# A nanobody against the strand surface of a PilZ domain protein

A tyrosine flanked by two alanines is the landmark of this site on a PilZ domain-containing protein from an Acidobacteriota bacterium. Around it, strands and loops present a leucine, a histidine and several charged side chains. The binder was a 113-residue nanobody. All structures and effects on binding described here were inferred by computation, and none was observed experimentally.

Target sequence: MQLPEYGEWNDPISTRRSKRIETDVLIEVRGEDFAYAGETVRVSLHGALIRTSAPLQLGTPVTVYVHRTGKSAQAHIVSVVHDTGSRYGIELDHPSNIWGVTATPVDWKVC

Starting nanobody: DVQLQASGGGSVQAGGSLRLSCVASQNVFSTGAAGWYRQVPGSQRERVALIYSRKIEYAGSVEGRFTISRDNAKNSIYLQMNNLKPEDSAVYYCRALVRRDYWGQGTQVTVSS

Predicted starting complex, target first:
């Protein structure tokens, strides 16, 4: 087994290339004709698990705006976790630390 | 549709306090994000305070001086503004985000030296 002591941490659910950090960050999730509030459950350089009342479907393109940082990014829905929990996995179109995580894991360095 | 009515602005000396209120015509503050924003002429509207679920976020310039609160029974949010400074002078707008943006009409706050 390849030991990841030098490399990135992969998320077993999404084969993600970056470690996920549990953090509750307030967001807005916007589509062409909708805008909803939400919050993150955990984040990575490549995406997030979010909670929102927005009725999102797999593949839906969204703009995610992060209140803490004022940053926005394009994303899309890659998983729907709970019917009653309204939780969604999202993947950023371009990896970015829009979340405001300051003590970032080593594998969050994208230059 | 949904109407937000802001009130409580006025003129005050530096170091003073004001309490802003925003009443919604429907229950939009319990299920969405709610907040206060402010704008001076010639500038973009900026976030002052935001509440969603159980989490509150403040702009750094007001943290420790301003407190947002919510009363769902009255369909209202409030902004308690203490130790006011001249740079806090602005039109203050309340906001609700539930399926779309709803904005109040604004209330003027003027802080004199």
């Amino acid at each position: 087994m390849q030991l990841p002591e030098y490399g990135e941490w992969n998320d077993p659910i999404s084969t993600r290339r970056s470690k996920r950090i549990e953090t509750d960050v307030l967001i807005e999730v916007r589509g062409e004709d909708f805008a909803y509030a939400g919050e993150t459950v955990r984040v990575s350089l490549h995406g997030a698990l979010i909670r929102t009342s927005a009725p999102l479907q797999l593949g839906t393109p969204v703009t995610v705006y992060v209140h803490r940082t004022g940053k926005s990014a394009q994303a899309h829905i890659v998983s729907v976790v709970h019917d009653t929990g309204s939780r969604y996995g999202i993947e950023l179109d371009h990896p970015s630390n829009i979340w405001g995580v300051t003590a970032t894991p080593v594998d969050w360095k994208v230059c | 549709d949904v109407q937000l009515q802001a009130s409580g602005g006025g003129s005050v000396q530096a170091g003073g306090s004001l309490r802003l209120s925003c009443v919604a015509s429907q229950n939009v503050f319990s299920t969405g994000a709610a907040g206060w924003y402010r704008q001076v002429p010639g500038s973009q509207r900026e976030r002052v305070a935001l509440i969603y679920s159980r989490k509150i976020e403040y702009a750094g310039s007001v943290e420790g001086r301003f407190t947002i609160s919510r009363d769902n029974a009255k369909n209202s949010i409030y902004l308690q503004m203490n130790n006011l400074k001249p740079e806090d002078s602005a039109v203050y707008y309340c906001r609700a985000l539930v399926r779309r943006d709803y904005w109040g009409q604004g209330t003027q706050v003027t802080v004199s030296s």

Residues are numbered sequentially along each chain, not by an antibody scheme. At the start, the nanobody's CDR2 loop covered target Leu26 and its neighbors, while CDR3 ran alongside target Ala35 and Tyr36. Each step made one or more swaps in the incumbent, the best design up to that point, and was judged against it.

## 1. Ser53Arg

Ser53Arg, in CDR2, was predicted to be beneficial. The serine had made no lasting contact with the target, whereas the longer arginine formed a salt bridge with target Glu39. It also came near target Arg51, but the attraction apparently outweighed any repulsion. This design became the incumbent.

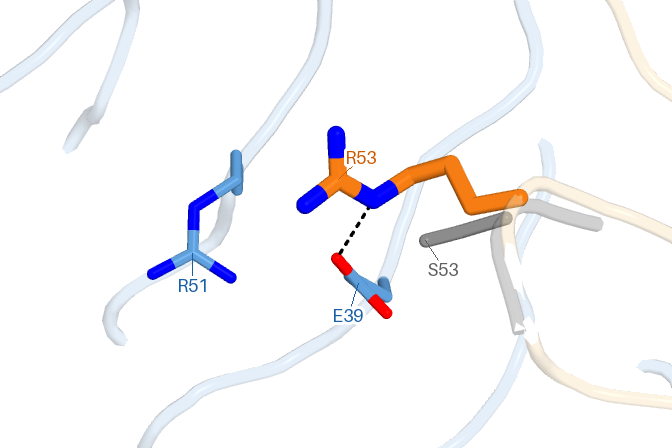
Ser53Arg is shown with target Glu39 and Arg51, with the old side chain in gray, the new one in orange and target residues in blue. Here and below, any dashes link polar atoms that lie close in one sampled model; the text counts only contacts that most of the models share.

## 2. Tyr52Asn

The CDR2 swap Tyr52Asn gave a poorer predicted binder. The tyrosine had lain across target Leu26, Ala37 and Gly38, where small residues leave room for a flat ring. Asparagine only grazed Leu26 and Glu39, and the salt bridge from binder Arg53 disappeared too. A short amide probably could not cover this surface, and the tyrosine was retained.

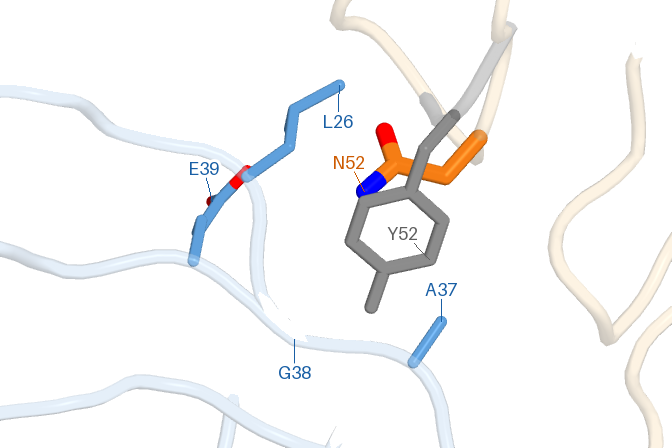
Tyr52Asn is shown with target Leu26, Ala37, Gly38 and Glu39.

## 3. Leu97Ile + Asp101Pro

The calculation disfavored Leu97Ile + Asp101Pro, both in CDR3. Isoleucine kept the leucine's contacts with target Glu28, Ala35 and Tyr36 but missed Ala37. Proline gave up the aspartate's salt bridge to target Arg30 and merely brushed Ala35. Either loss could have mattered, as could proline's restriction of the backbone. Neither swap was kept.

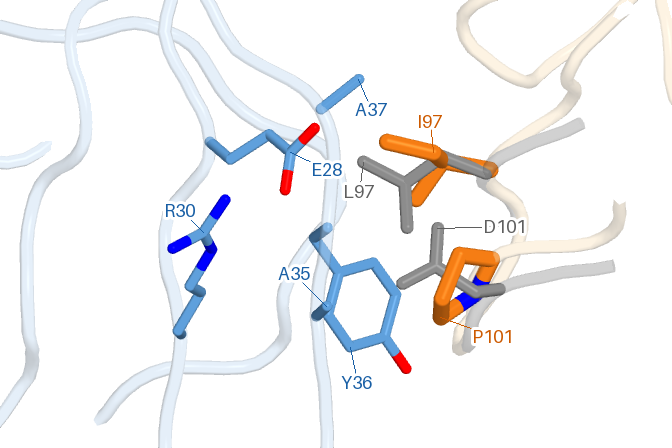
Leu97Ile + Asp101Pro is shown with target Glu28, Arg30, Ala35, Tyr36 and Ala37.

## 4. Glu57Ile

With Glu57Ile in CDR2, the nanobody was predicted to bind more tightly. The glutamate had rested against target Leu26, and isoleucine touched both Leu26 and His67. Binder Arg47, in the framework, gained a hydrogen bond to His67, while binder Lys55 left Leu26. A hydrocarbon side chain plausibly suited the leucine better than a carboxylate, which is costly to shield from water. The swap was carried forward.

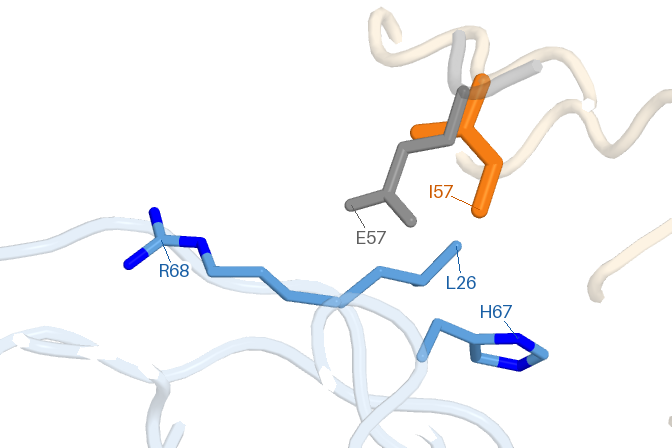
Glu57Ile is shown with target Leu26, His67 and Arg68.

## 5. Tyr52Asn

Tyr52Asn, now made in the design carrying Ile57, was predicted to be strongly deleterious. Once more, the ring's coverage of target Leu26, Ala37 and Gly38 gave way to glancing contacts. Binder Leu50 also lost Leu26, and binder Lys55 lost its salt bridge to target Asp24. A new bridge from binder Arg54 to target Glu39 did not compensate. The ring seemed to help seat the surrounding loop, and it stayed.

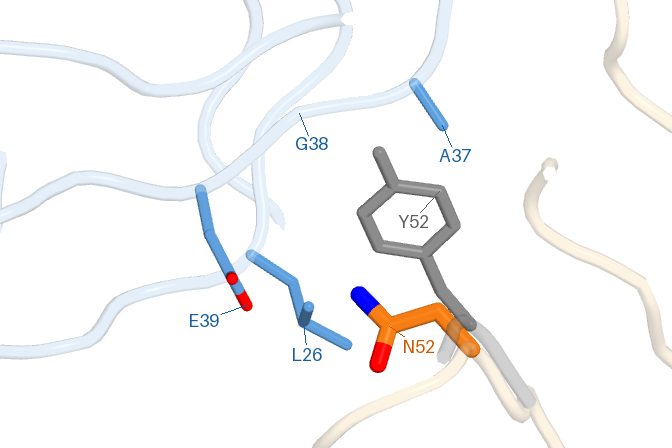
Tyr52Asn is shown with target Leu26, Ala37, Gly38 and Glu39.

## 6. Leu50Gln

Leu50Gln, in CDR2, yielded a much poorer predicted binder. The leucine had touched target Leu26 and His67. Glutamine stayed against His67 and hydrogen-bonded to it but lost Leu26, although binder Lys55 returned to that residue. The new hydrogen bond probably could not repay the cost of placing an amide in nonpolar surroundings. The incumbent stood.

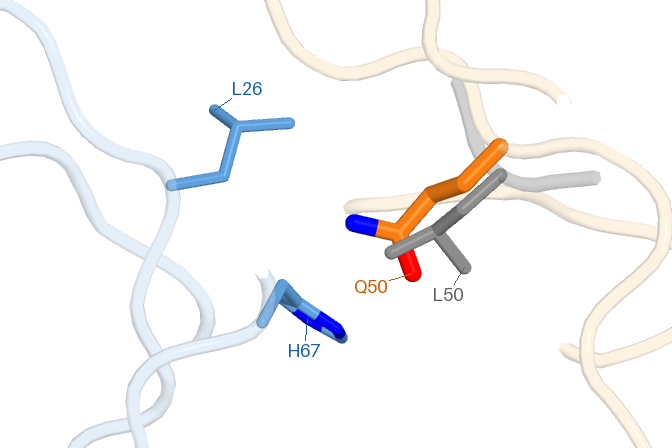
Leu50Gln is shown with target Leu26 and His67.

## 7. Ala33Leu + Val98Trp

Ala33Leu + Val98Trp, in CDR1 and CDR3 respectively, was favored by the calculation. The alanine had scarcely reached target Ala37, and the valine had only skimmed target Ala35. Now the leucine settled against target Leu26 and Glu28, and the tryptophan against target Tyr36 and Ser53.

Some contacts were lost: binder Leu50 left Leu26, binder Ile57 left His67, and binder Arg100 lost its backbone hydrogen bond to Ala35. The larger side chains presumably buried enough surface to offset this, though their separate contributions were unknown. Both entered the incumbent.

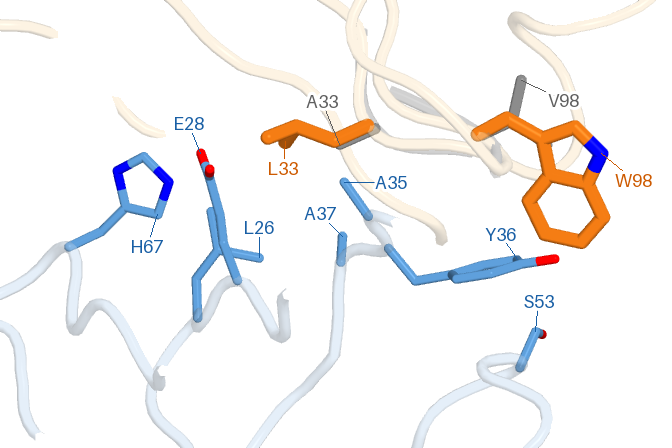
Ala33Leu + Val98Trp is shown with target Leu26, Glu28, Ala35, Tyr36, Ala37, Ser53 and His67.

## 8. Arg53Ile + Leu97Val

Arg53Ile + Leu97Val, in CDR2 and CDR3, was predicted to be neutral. By now binder Arg53 made only marginal contact with target Glu39, so replacing it with an isoleucine that did not engage the target probably cost little. Valine kept target Ala35 and Tyr36 while losing Glu28 and Ala37. A smaller nonpolar residue thus seemed tolerable at position 97, at least in this pairing. The incumbent was unchanged.

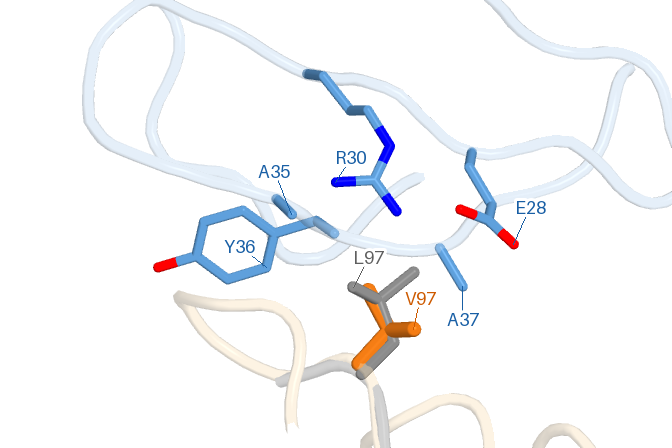
Leu97Val is shown with target Glu28, Arg30, Ala35, Tyr36 and Ala37.

## 9. Arg95Phe

Predicted binding was about the same after the CDR3 swap Arg95Phe. The arginine had formed a salt bridge with target Glu28 while lying near the positive charge of target Arg30. Phenylalanine removed both interactions and hardly met Glu28. Meanwhile, binder Ile57 regained His67 and binder Arg100 recovered its backbone bond to Ala35. Gains and losses may have cancelled, and the swap was not adopted.

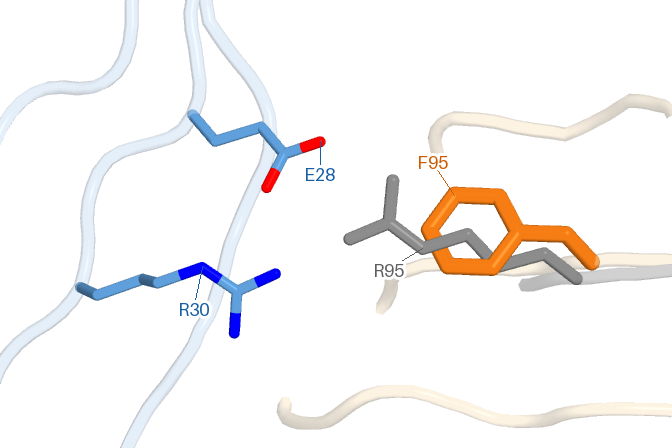
Arg95Phe is shown with target Glu28 and Arg30.

## 10. Leu33Ala + Trp98Gly

The nanobody with Leu33Ala + Trp98Gly was predicted to bind far more weakly. In CDR1, alanine surrendered the contacts with target Leu26 and Glu28. In CDR3, glycine left only faint contact with target Ala35 and Tyr36, where the indole had covered Tyr36 and Ser53. The contacts lost in step 7 returned but did not make up the difference. This supported the value of the bulky pair without separating its members, and glycine may also have loosened the loop. Both large residues remained.

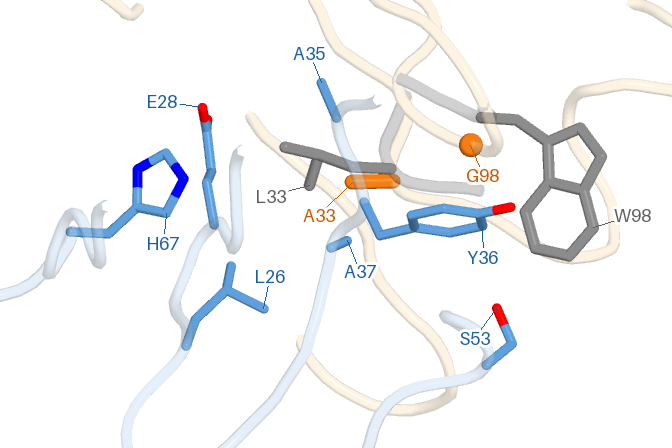
Leu33Ala + Trp98Gly is shown with target Leu26, Glu28, Ala35, Tyr36, Ala37, Ser53 and His67.

## 11. Leu97Arg

Leu97Arg, in CDR3, was strongly disfavored by the calculation. The leucine had nestled among target Glu28, Ala35, Tyr36 and Ala37. The arginine variant could not be placed reliably on the target, so its contacts could not be interpreted. A long, charged side chain may have been hard to accommodate here, even with Glu28 nearby. The swap was discarded.

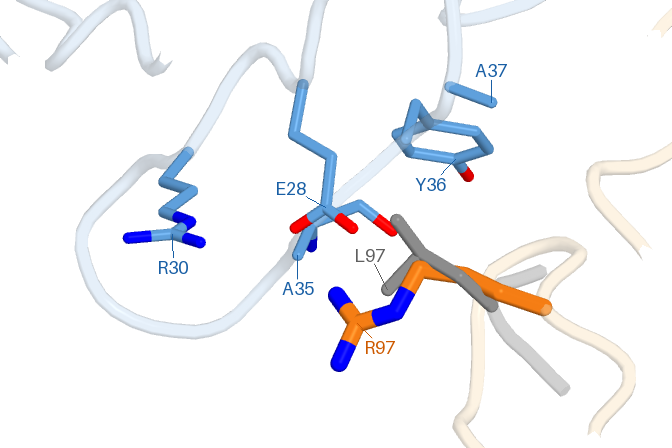
Leu97Arg is shown with target Glu28, Arg30, Ala35, Tyr36 and Ala37.

## 12. Leu97Gly

Leu97Gly was predicted to be deleterious. Without a side chain, this CDR3 position lost its hold on target Glu28 and the Ala35 to Ala37 stretch. Binder Lys55 picked up target Val25 and binder Ile57 touched His67, but binder Asp101 came near the similarly charged Glu28. Taken with the earlier variants, this suggested a space best filled by a moderately sized nonpolar group. Leucine was kept.

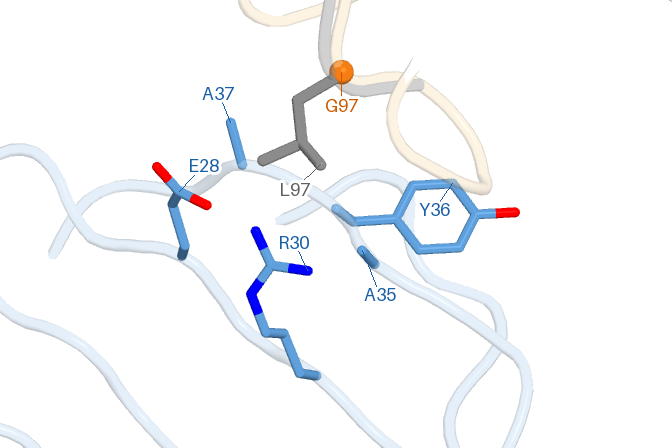
Leu97Gly is shown with target Glu28, Arg30, Ala35, Tyr36 and Ala37.

## 13. Arg99His

Arg99His, in CDR3, made no appreciable difference to predicted binding. Like the arginine, histidine leaned on target Tyr36 and formed a main-chain hydrogen bond with target Ala35. It added a hydrogen bond to Tyr36, which perhaps only replaced one with water. The incumbent held its place.

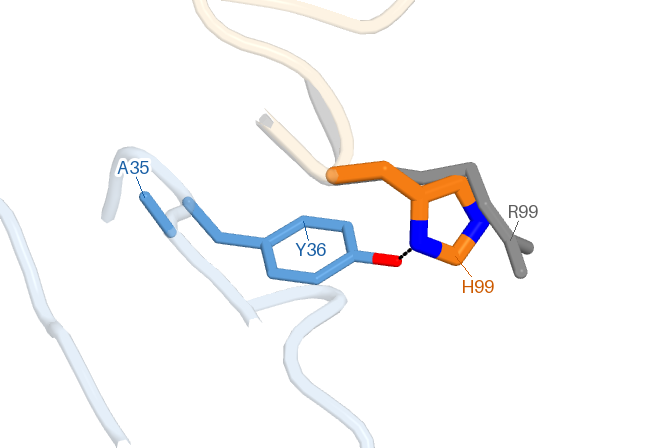
Arg99His is shown with target Ala35 and Tyr36.

## 14. Lys55Phe + Arg99Phe

The calculation neither favored nor disfavored Lys55Phe + Arg99Phe. In CDR2, the lysine had touched target Leu26 and formed salt bridges with Asp24 and Glu39. Phenylalanine traded those bridges for a ring lying against Asp24, Val25, Leu26 and Glu39. In CDR3, the other phenylalanine kept the links to target Ala35 and Tyr36 and added Phe34. Binder Leu33 lost target Glu28. Added surface contact may have balanced the lost charge pairing, and neither swap was carried forward.

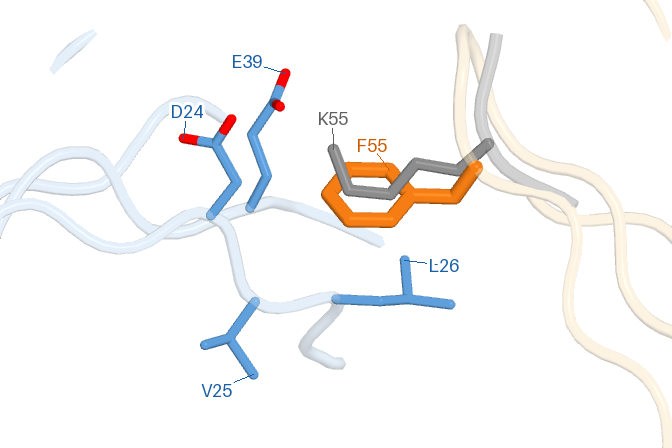
Lys55Phe is shown with target Asp24, Val25, Leu26 and Glu39.

## 15. Arg99Leu

Arg99Leu was neither a better nor a poorer predicted binder. Leucine preserved the backbone bond to target Ala35 and the contact with Tyr36, and it also reached target Phe34. That extra nonpolar contact brought no evident gain, so the arginine stayed.

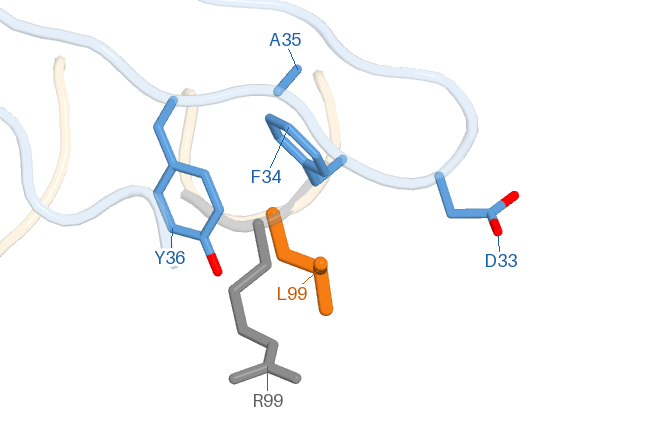
Arg99Leu is shown with target Asp33, Phe34, Ala35 and Tyr36.

## 16. Arg99Ala

Arg99Ala was predicted to be neutral. Even alanine maintained the backbone bond to target Ala35 and touched Tyr36. Since every residue tried here did so, this CDR3 position probably contributed through its main chain and the base of its side chain. The incumbent was retained.

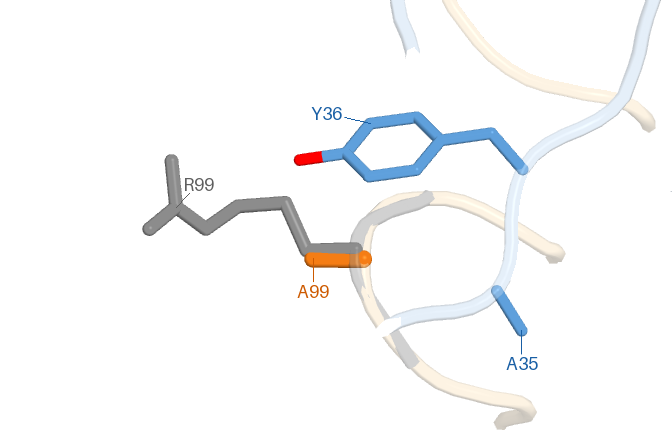
Arg99Ala is shown with target Ala35 and Tyr36.

## The resulting design and what the target wants

The best design was the one from step 7, carrying Ala33Leu + Ser53Arg + Glu57Ile + Val98Trp. It was a far better predicted binder than the starting nanobody, and its interface was modelled with confidence.

Final nanobody: DVQLQASGGGSVQAGGSLRLSCVASQNVFSTGLAGWYRQVPGSQRERVALIYRRKIIYAGSVEGRFTISRDNAKNSIYLQMNNLKPEDSAVYYCRALWRRDYWGQGTQVTVSS

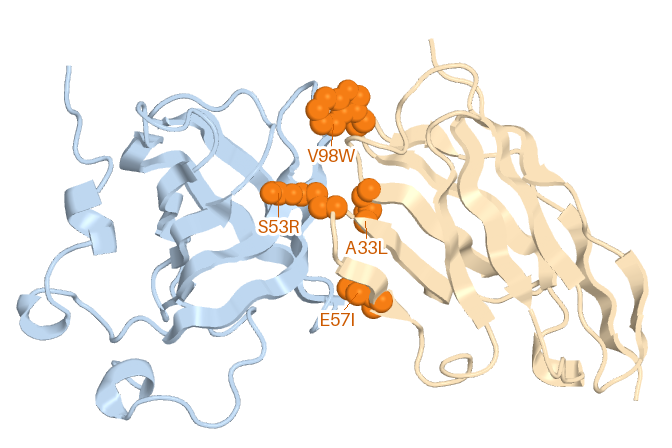
The whole final complex is shown with the target in pale blue, the binder in pale orange and the side chains that differ from the start as orange spheres.

The predictions favored nonpolar coverage of target Leu26, His67 and the strand from Ala35 to Gly38. On the binder, that meant the tyrosine ring at 52, leucine at 50, isoleucine at 57 and a medium-sized aliphatic residue such as leucine at 97. Leu33 and Trp98, tested only together, extended the coverage to target Glu28, Tyr36 and Ser53.

Polar contacts appeared more negotiable. Binder position 99 kept its backbone bond to target Ala35 with every side chain tried. Arg53 helped early but later seemed dispensable, and the salt bridges of binder Lys55 and Arg95 were given up in designs with little predicted change. The bridge from binder Asp101 to target Arg30 was never tested alone.

The predictions argued against small or polar replacements in the center of the interface: asparagine at binder position 52, glutamine at 50, arginine or glycine at 97, and shrinking 33 and 98 together. They favored keeping that center filled with well-fitting nonpolar and aromatic side chains, even where a swap offered a new hydrogen bond.